The binder covered a surface of the Pandoraea DUF6966 domain-containing protein made of glycine-rich loops and adjoining helices, where methionine, valine and tryptophan side chains lay among several aspartates.

Target sequence: MGPKTQELVEVLTKLADLLKTNGGQHWRAWLLRAKARLENADYSGIEYLLQAYGGMGSFNDFVAAQSAIDGQPTGKPGYVELNDEIDGLRTKAWELATDVKRNHEVQRT

Starting minibinder, 81 residues: NLVSEEELQRIFKILEEAVDMEGKEYMEKMKEARRVIKEIVESKPPELRSEVEVILLTALKIRLARLLPEHLAREAREGGQ

Co-folded model of the target and the binder:
């Protein structure tokens, strides 16, 4: 596994950890499936991951948010900071995956 | 008021601009919307930030939920076939 792919696996691990709660289980499962393929040196993990980066309705829409389930206002800030961290890792994963894909396509030609 | 109409419209305008984007372009627009939310929350006194955060993140989610069905319906019709 190349250094870019290793870095991507580490980013996906951190991102999946942030998605354990707050409605993130769908995308967490997606990221972990991509990660598992990459850990097995399966290039299809790159393309599978990038399928999550679409338009409206995709992973790009995901926001961690506490619902007002009990009608109780939250007394604890933290979702803006959590979403900022998610944005950073989501962007980094996209950058690494597109870089790996670009290098892979060049080598095949 | 905790959040002004002008503050909400900053976010909603970005979502309207993004409705037909995809891929990197959409990713960057959604990051812009969340960055605006962060700016607004940080502009408030610390004791209000949690409530402002809930208002803005909830408004974002509700607006996306409204826009998504309209976007999908528009795509299916294609307009002038």

All structures and binding effects described here were computed, not measured. Each mutant was made from, and compared with, the best binder so far, termed the template.

## Mutant 1: L60→K

Introduced into the binder, L60→K lowered predicted affinity. Leucine had grazed target V63, and lysine only brushed target D61 and V63. Hydrogen bonds from binder K31 and R34 were also lost, suggesting that a charge here unsettled the wider interface.

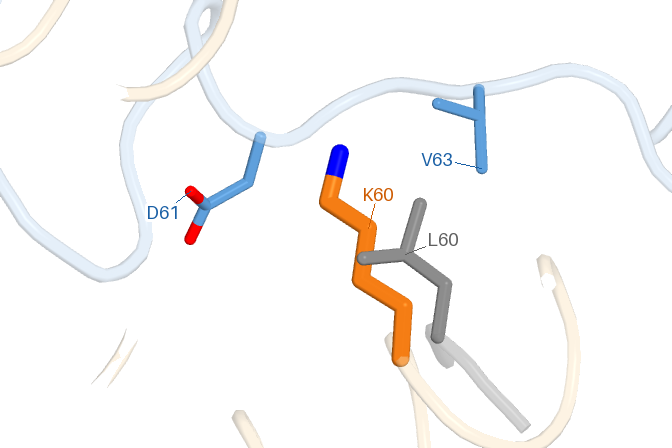
L60→K is shown with the old side chain in gray, the new one in orange, and target D61 and V63 in blue. In every panel, a dashed line is a polar contact in that particular model; some don't hold up in repeat predictions, and the text doesn't count them.

## Mutant 2: K31→H

For K31→H, the modelled interface bound about as well as before. Histidine still rested against target D87 but lacked lysine's hydrogen bond to target T91, so that bond appeared dispensable.

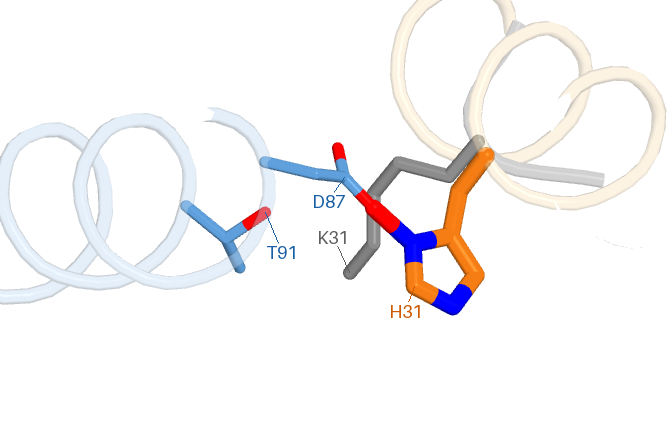
K31→H is shown with target D87 and T91.

## Mutant 3: K31→I/S50→G

With K31→I/S50→G in place, the binder was predicted to bind better and became the template. Isoleucine kept the contact with target D87 without bonding to T91. Glycine only skimmed target G75 and P77, where serine had packed against the proline, and binder M30 gained contact with target N60. Neither mutation was tested alone, so neither could be given the credit.

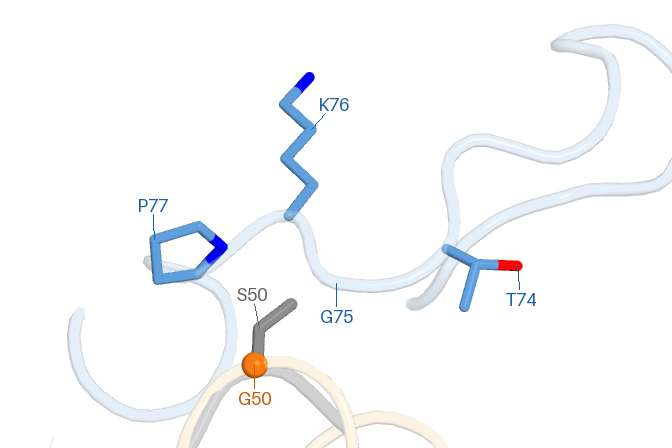
S50→G is shown with target T74, G75, K76 and P77.

## Mutant 4: I37→V/L64→M

Mutant I37→V/L64→M showed essentially no change in computed affinity. Binder position 37 stayed at the fringe of target V80, and methionine took over leucine's packing against target D61. Both mutations preserved nonpolar character, which may explain the tolerance.

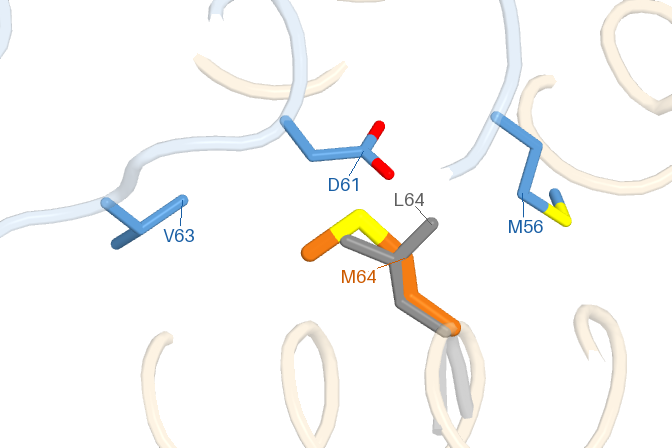
L64→M is shown with target M56, D61 and V63.

## Mutant 5: V19→L

V19→L left predicted binding about the same. Both side chains lay against target M56 from the binder's first helix, and the extra carbon brought no evident benefit.

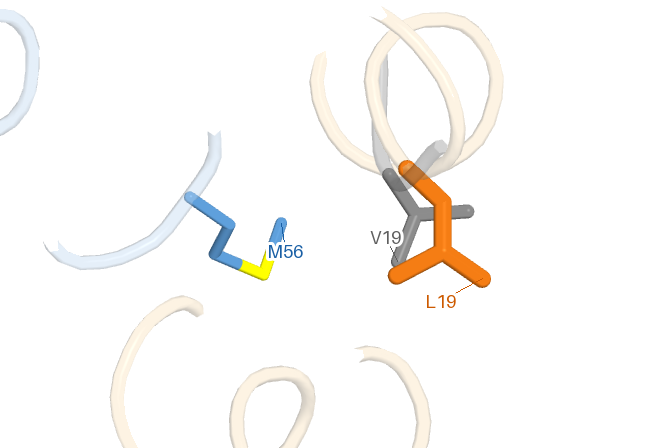
V19→L is shown with target M56.

## Mutant 6: L60→F

Carrying L60→F, the binder was expected to attach more firmly, and the mutation joined the template. Leucine had scarcely reached target V63 from the third helix, whereas phenylalanine packed against it. The larger ring probably filled a nonpolar gap that neither leucine nor lysine had closed.

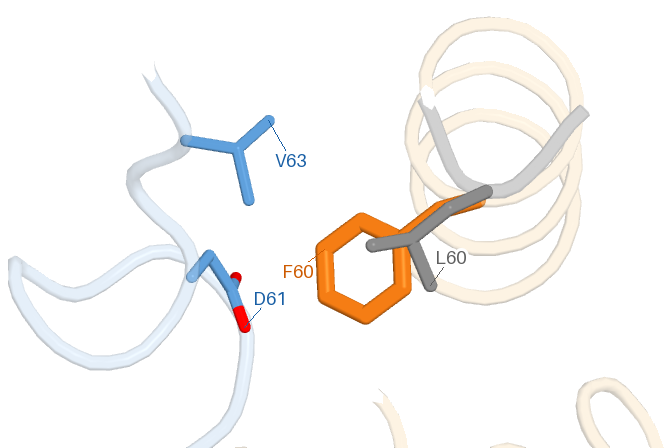
L60→F is shown with target D61 and V63.

## Mutant 7: M30→Q

Introducing M30→Q conserved predicted affinity. Methionine's packing against target N60 gave way to a hydrogen bond from glutamine to target D61, apparently an even trade.

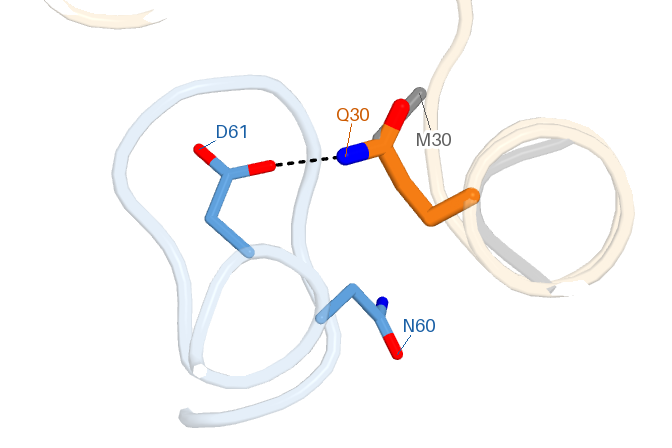
M30→Q is shown with target N60 and D61.

## Mutant 8: V19→I/R34→G

For V19→I/R34→G, the modelled interface bound worse. Isoleucine maintained contact with target M56, but glycine made no lasting contact. The arginine had formed a salt bridge with target D87, hydrogen-bonded to the target N60 backbone and leaned on target V63. Its removal was the likelier cause, although the mutations were not separated.

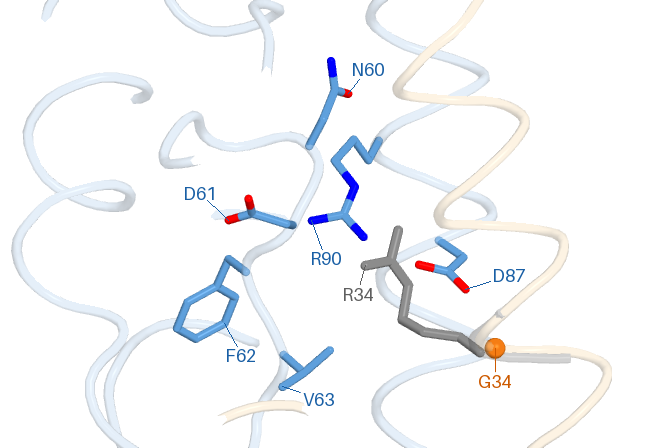
R34→G is shown with target N60, D61, F62, V63, D87 and R90.

## Mutant 9: I37→T

With I37→T in place, the binder was predicted to bind much as before. Threonine, like isoleucine, made only glancing contact with target V80, perhaps too little for the added polarity to matter.

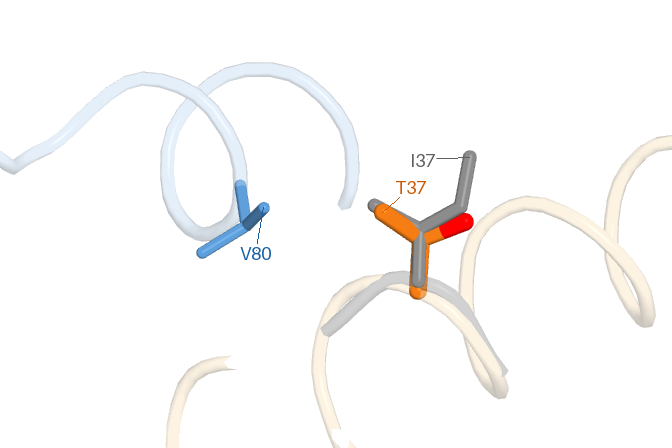
I37→T is shown with target V80.

## Mutant 10: K61→L

Mutant K61→L produced no clear shift in computed affinity. Leucine sat against target V63 as lysine had, suggesting that this contact used lysine's hydrocarbon stem and did not need its charge.

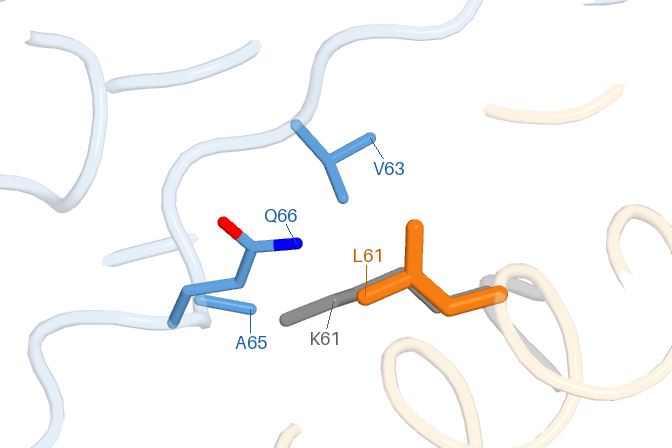
K61→L is shown with target V63, A65 and Q66.

## Mutant 11: Y26→N

Y26→N greatly weakened predicted binding. Tyrosine had spread across target G55, M56, N60 and D61 and hydrogen-bonded to the last of these. The much shorter asparagine may have been unable to span this patch, but the mutant could not be reliably positioned, leaving its contacts unknown.

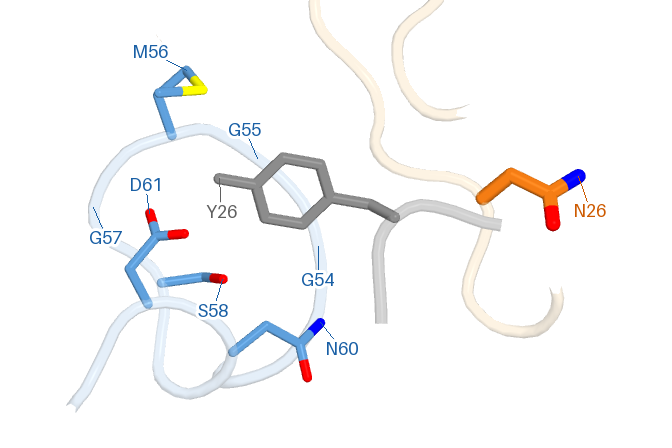
Y26→N is shown with target G54, G55, M56, G57, S58, N60 and D61.

## Mutant 12: V19→Y/R34→Y

Carrying V19→Y/R34→Y, the binder was expected to attach far less firmly. Binder Y19 still met target M56. Binder Y34 hydrogen-bonded to the backbone of target V80 and D84 and lay against target N83 and D84, giving up arginine's links to target N60, V63 and D87. The lost salt bridge, the added bulk at binder position 19, or both could have been responsible.

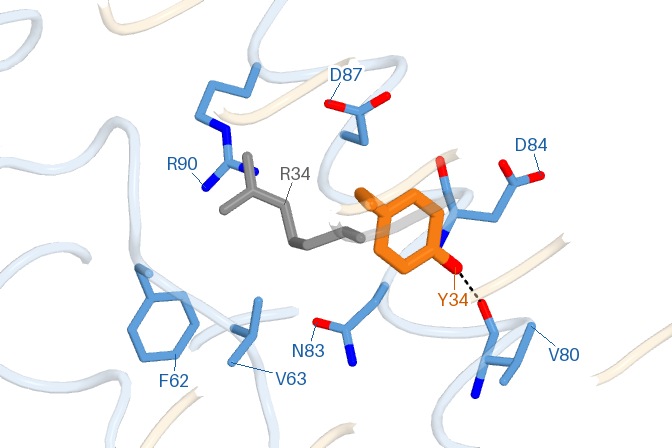
R34→Y is shown with target F62, V63, V80, N83, D84, D87 and R90.

## Mutant 13: I37→A

Introduced into the template, I37→A preserved predicted affinity. Contact with target V80 remained marginal, and new contacts from the binder's third helix to target V63 and Q66 brought no net gain.

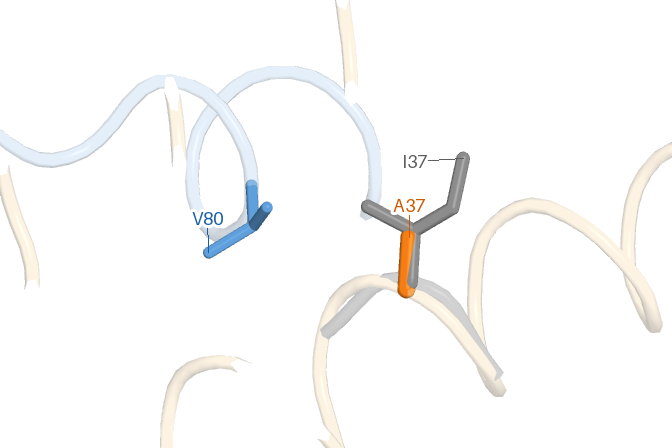
I37→A is shown with target V80.

## Mutant 14: Y26→E

For Y26→E, the modelled interface bound about equally well. Glutamate kept only the target G55 portion of tyrosine's packing and hydrogen-bonded to target N60, while placing its negative charge near target D61. New contacts from binder G23, M27 and V54 may have compensated. An aromatic ring was thus not essential here, despite the result with asparagine.

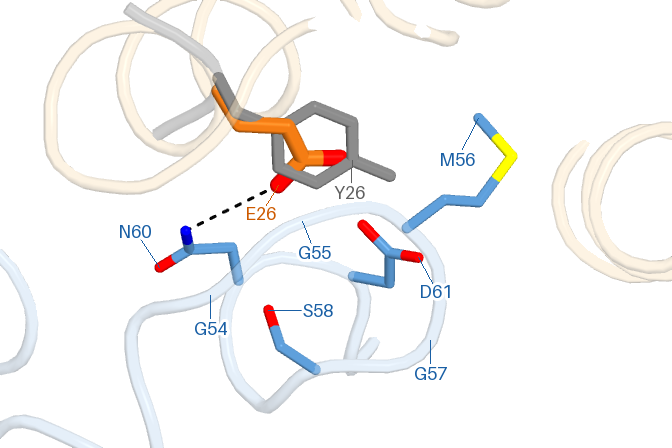
Y26→E is shown with target G54, G55, M56, G57, S58, N60 and D61.

## Mutant 15: K24→V/E51→V

With K24→V/E51→V in place, predicted binding was similar to the template's. Binder V24 replaced lysine against target W94, consistent with a mainly nonpolar contact. Binder position 51, previously without a stable partner, just reached target G75.

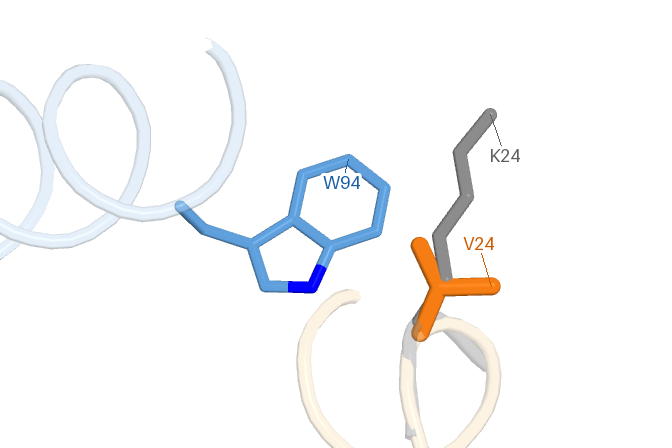
K24→V is shown with target W94.

## Mutant 16: L64→K

Mutant L64→K showed a large loss in computed affinity. Lysine retained leucine's packing against target D61 and even added a salt bridge and a hydrogen bond to its backbone, so the local contacts did not explain the result. Stripping water from a charge at a site that accepted leucine and methionine may have cost more than the pairing returned. Binder M30 and E53 also lost contacts with target N60 and G78, respectively.

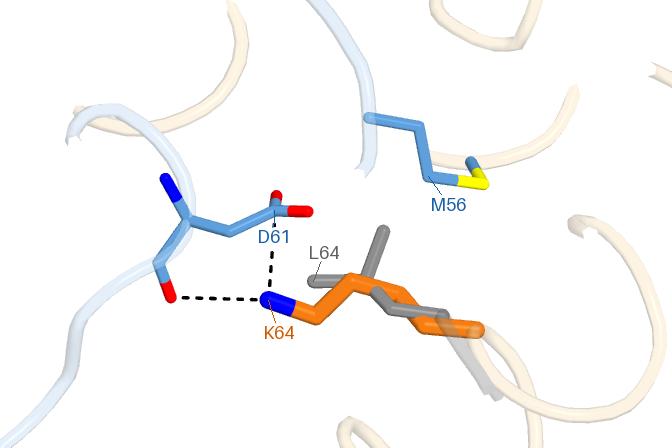
L64→K is shown with target M56 and D61.

## Mutant 17: H71→K

H71→K strengthened predicted binding and was kept in the template. Histidine had packed against target M56, which lysine only grazed. However, binder L64 now reached that methionine, and binder E22 hydrogen-bonded to the target G55 backbone. The benefit may therefore have been indirect, arising from a closer fit around this loop.

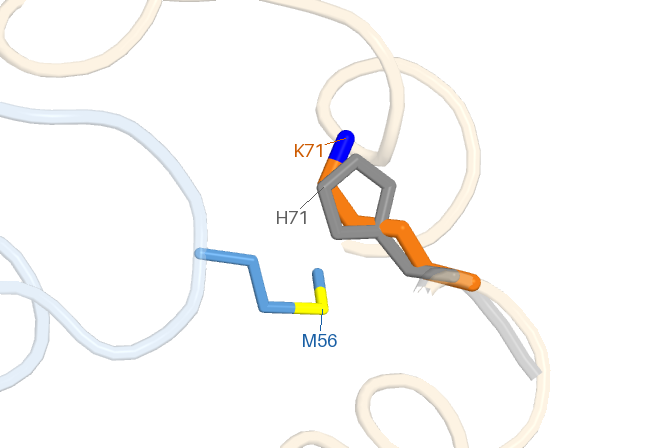
H71→K is shown with target M56.

## Mutant 18: M21→L

Carrying M21→L, the binder was expected to attach with roughly equal firmness. This loop position had only faint contact with target G55 with either side chain.

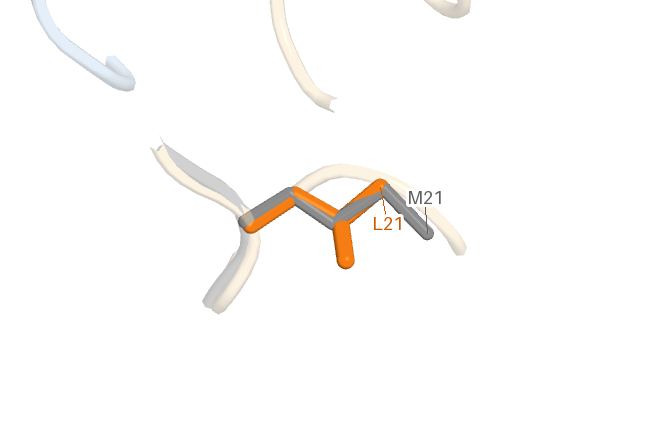
M21→L is shown, with no target residue close enough to be drawn.

## Mutant 19: E47→A

Introducing E47→A left predicted affinity essentially intact. Neither glutamate nor alanine engaged the target consistently from this position.

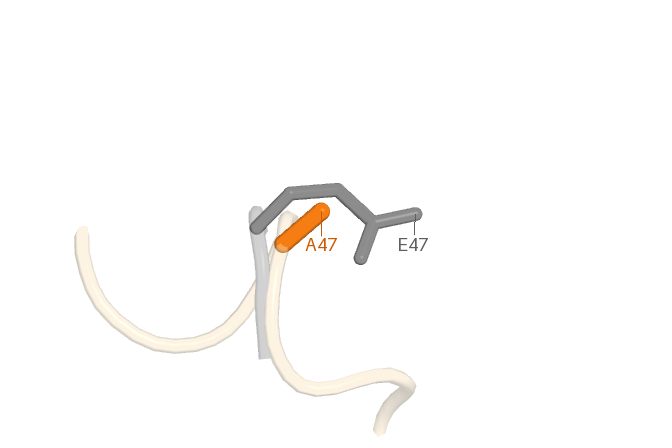
E47→A is shown, with no target residue near enough to appear.

## The final design and the target's preferences

The best design carried K31→I/S50→G/L60→F/H71→K. It was predicted to bind far better than the starting binder, and its interface was modelled with confidence.

Final sequence: NLVSEEELQRIFKILEEAVDMEGKEYMEKMIEARRVIKEIVESKPPELRGEVEVILLTAFKIRLARLLPEKLAREAREGGQ

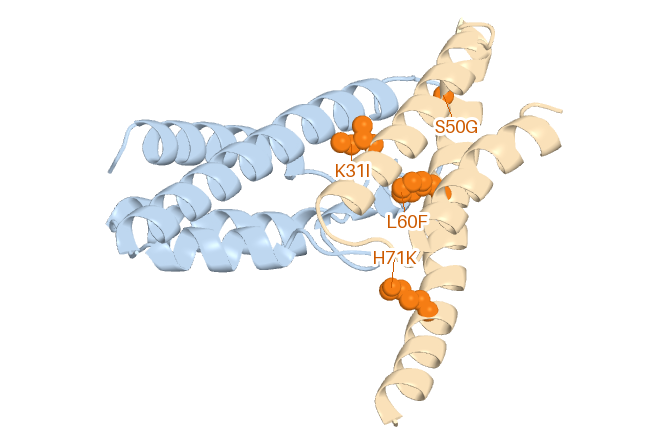
The final complex is shown with the target in pale blue, the binder in pale orange, and side chains that differ from the start as orange spheres.

The predictions favored nonpolar cover for two target side chains. Binder V19, L64, L67 and L68 gathered around target M56, while binder L57, F60 and the stem of K61 met target V63. Phenylalanine was the best residue tried at binder position 60, and lysine was preferred to histidine at 71. Isoleucine at 31 and glycine at 50 were favored as a pair.

On the binder's second helix, the predictions supported tyrosine or glutamate at 26, facing target G55 and N60, and arginine at 34, paired with target D87, although the arginine was only replaced in double mutants. Binder M27 lay against target Y53 and W94, binder K38 paired with target D84, and binder E53 bonded to the target backbone from G78 to V80, but these three were never varied. Binder positions 21, 24, 30, 37, 47, 51 and 61 tolerated the mutations tried without gain.

The predictions argued against asparagine at binder position 26, replacement of binder R34, and lysine at binder positions 60 or 64. Even beside the acidic target D61, those last two sites were better served by hydrophobic side chains than by an opposite charge.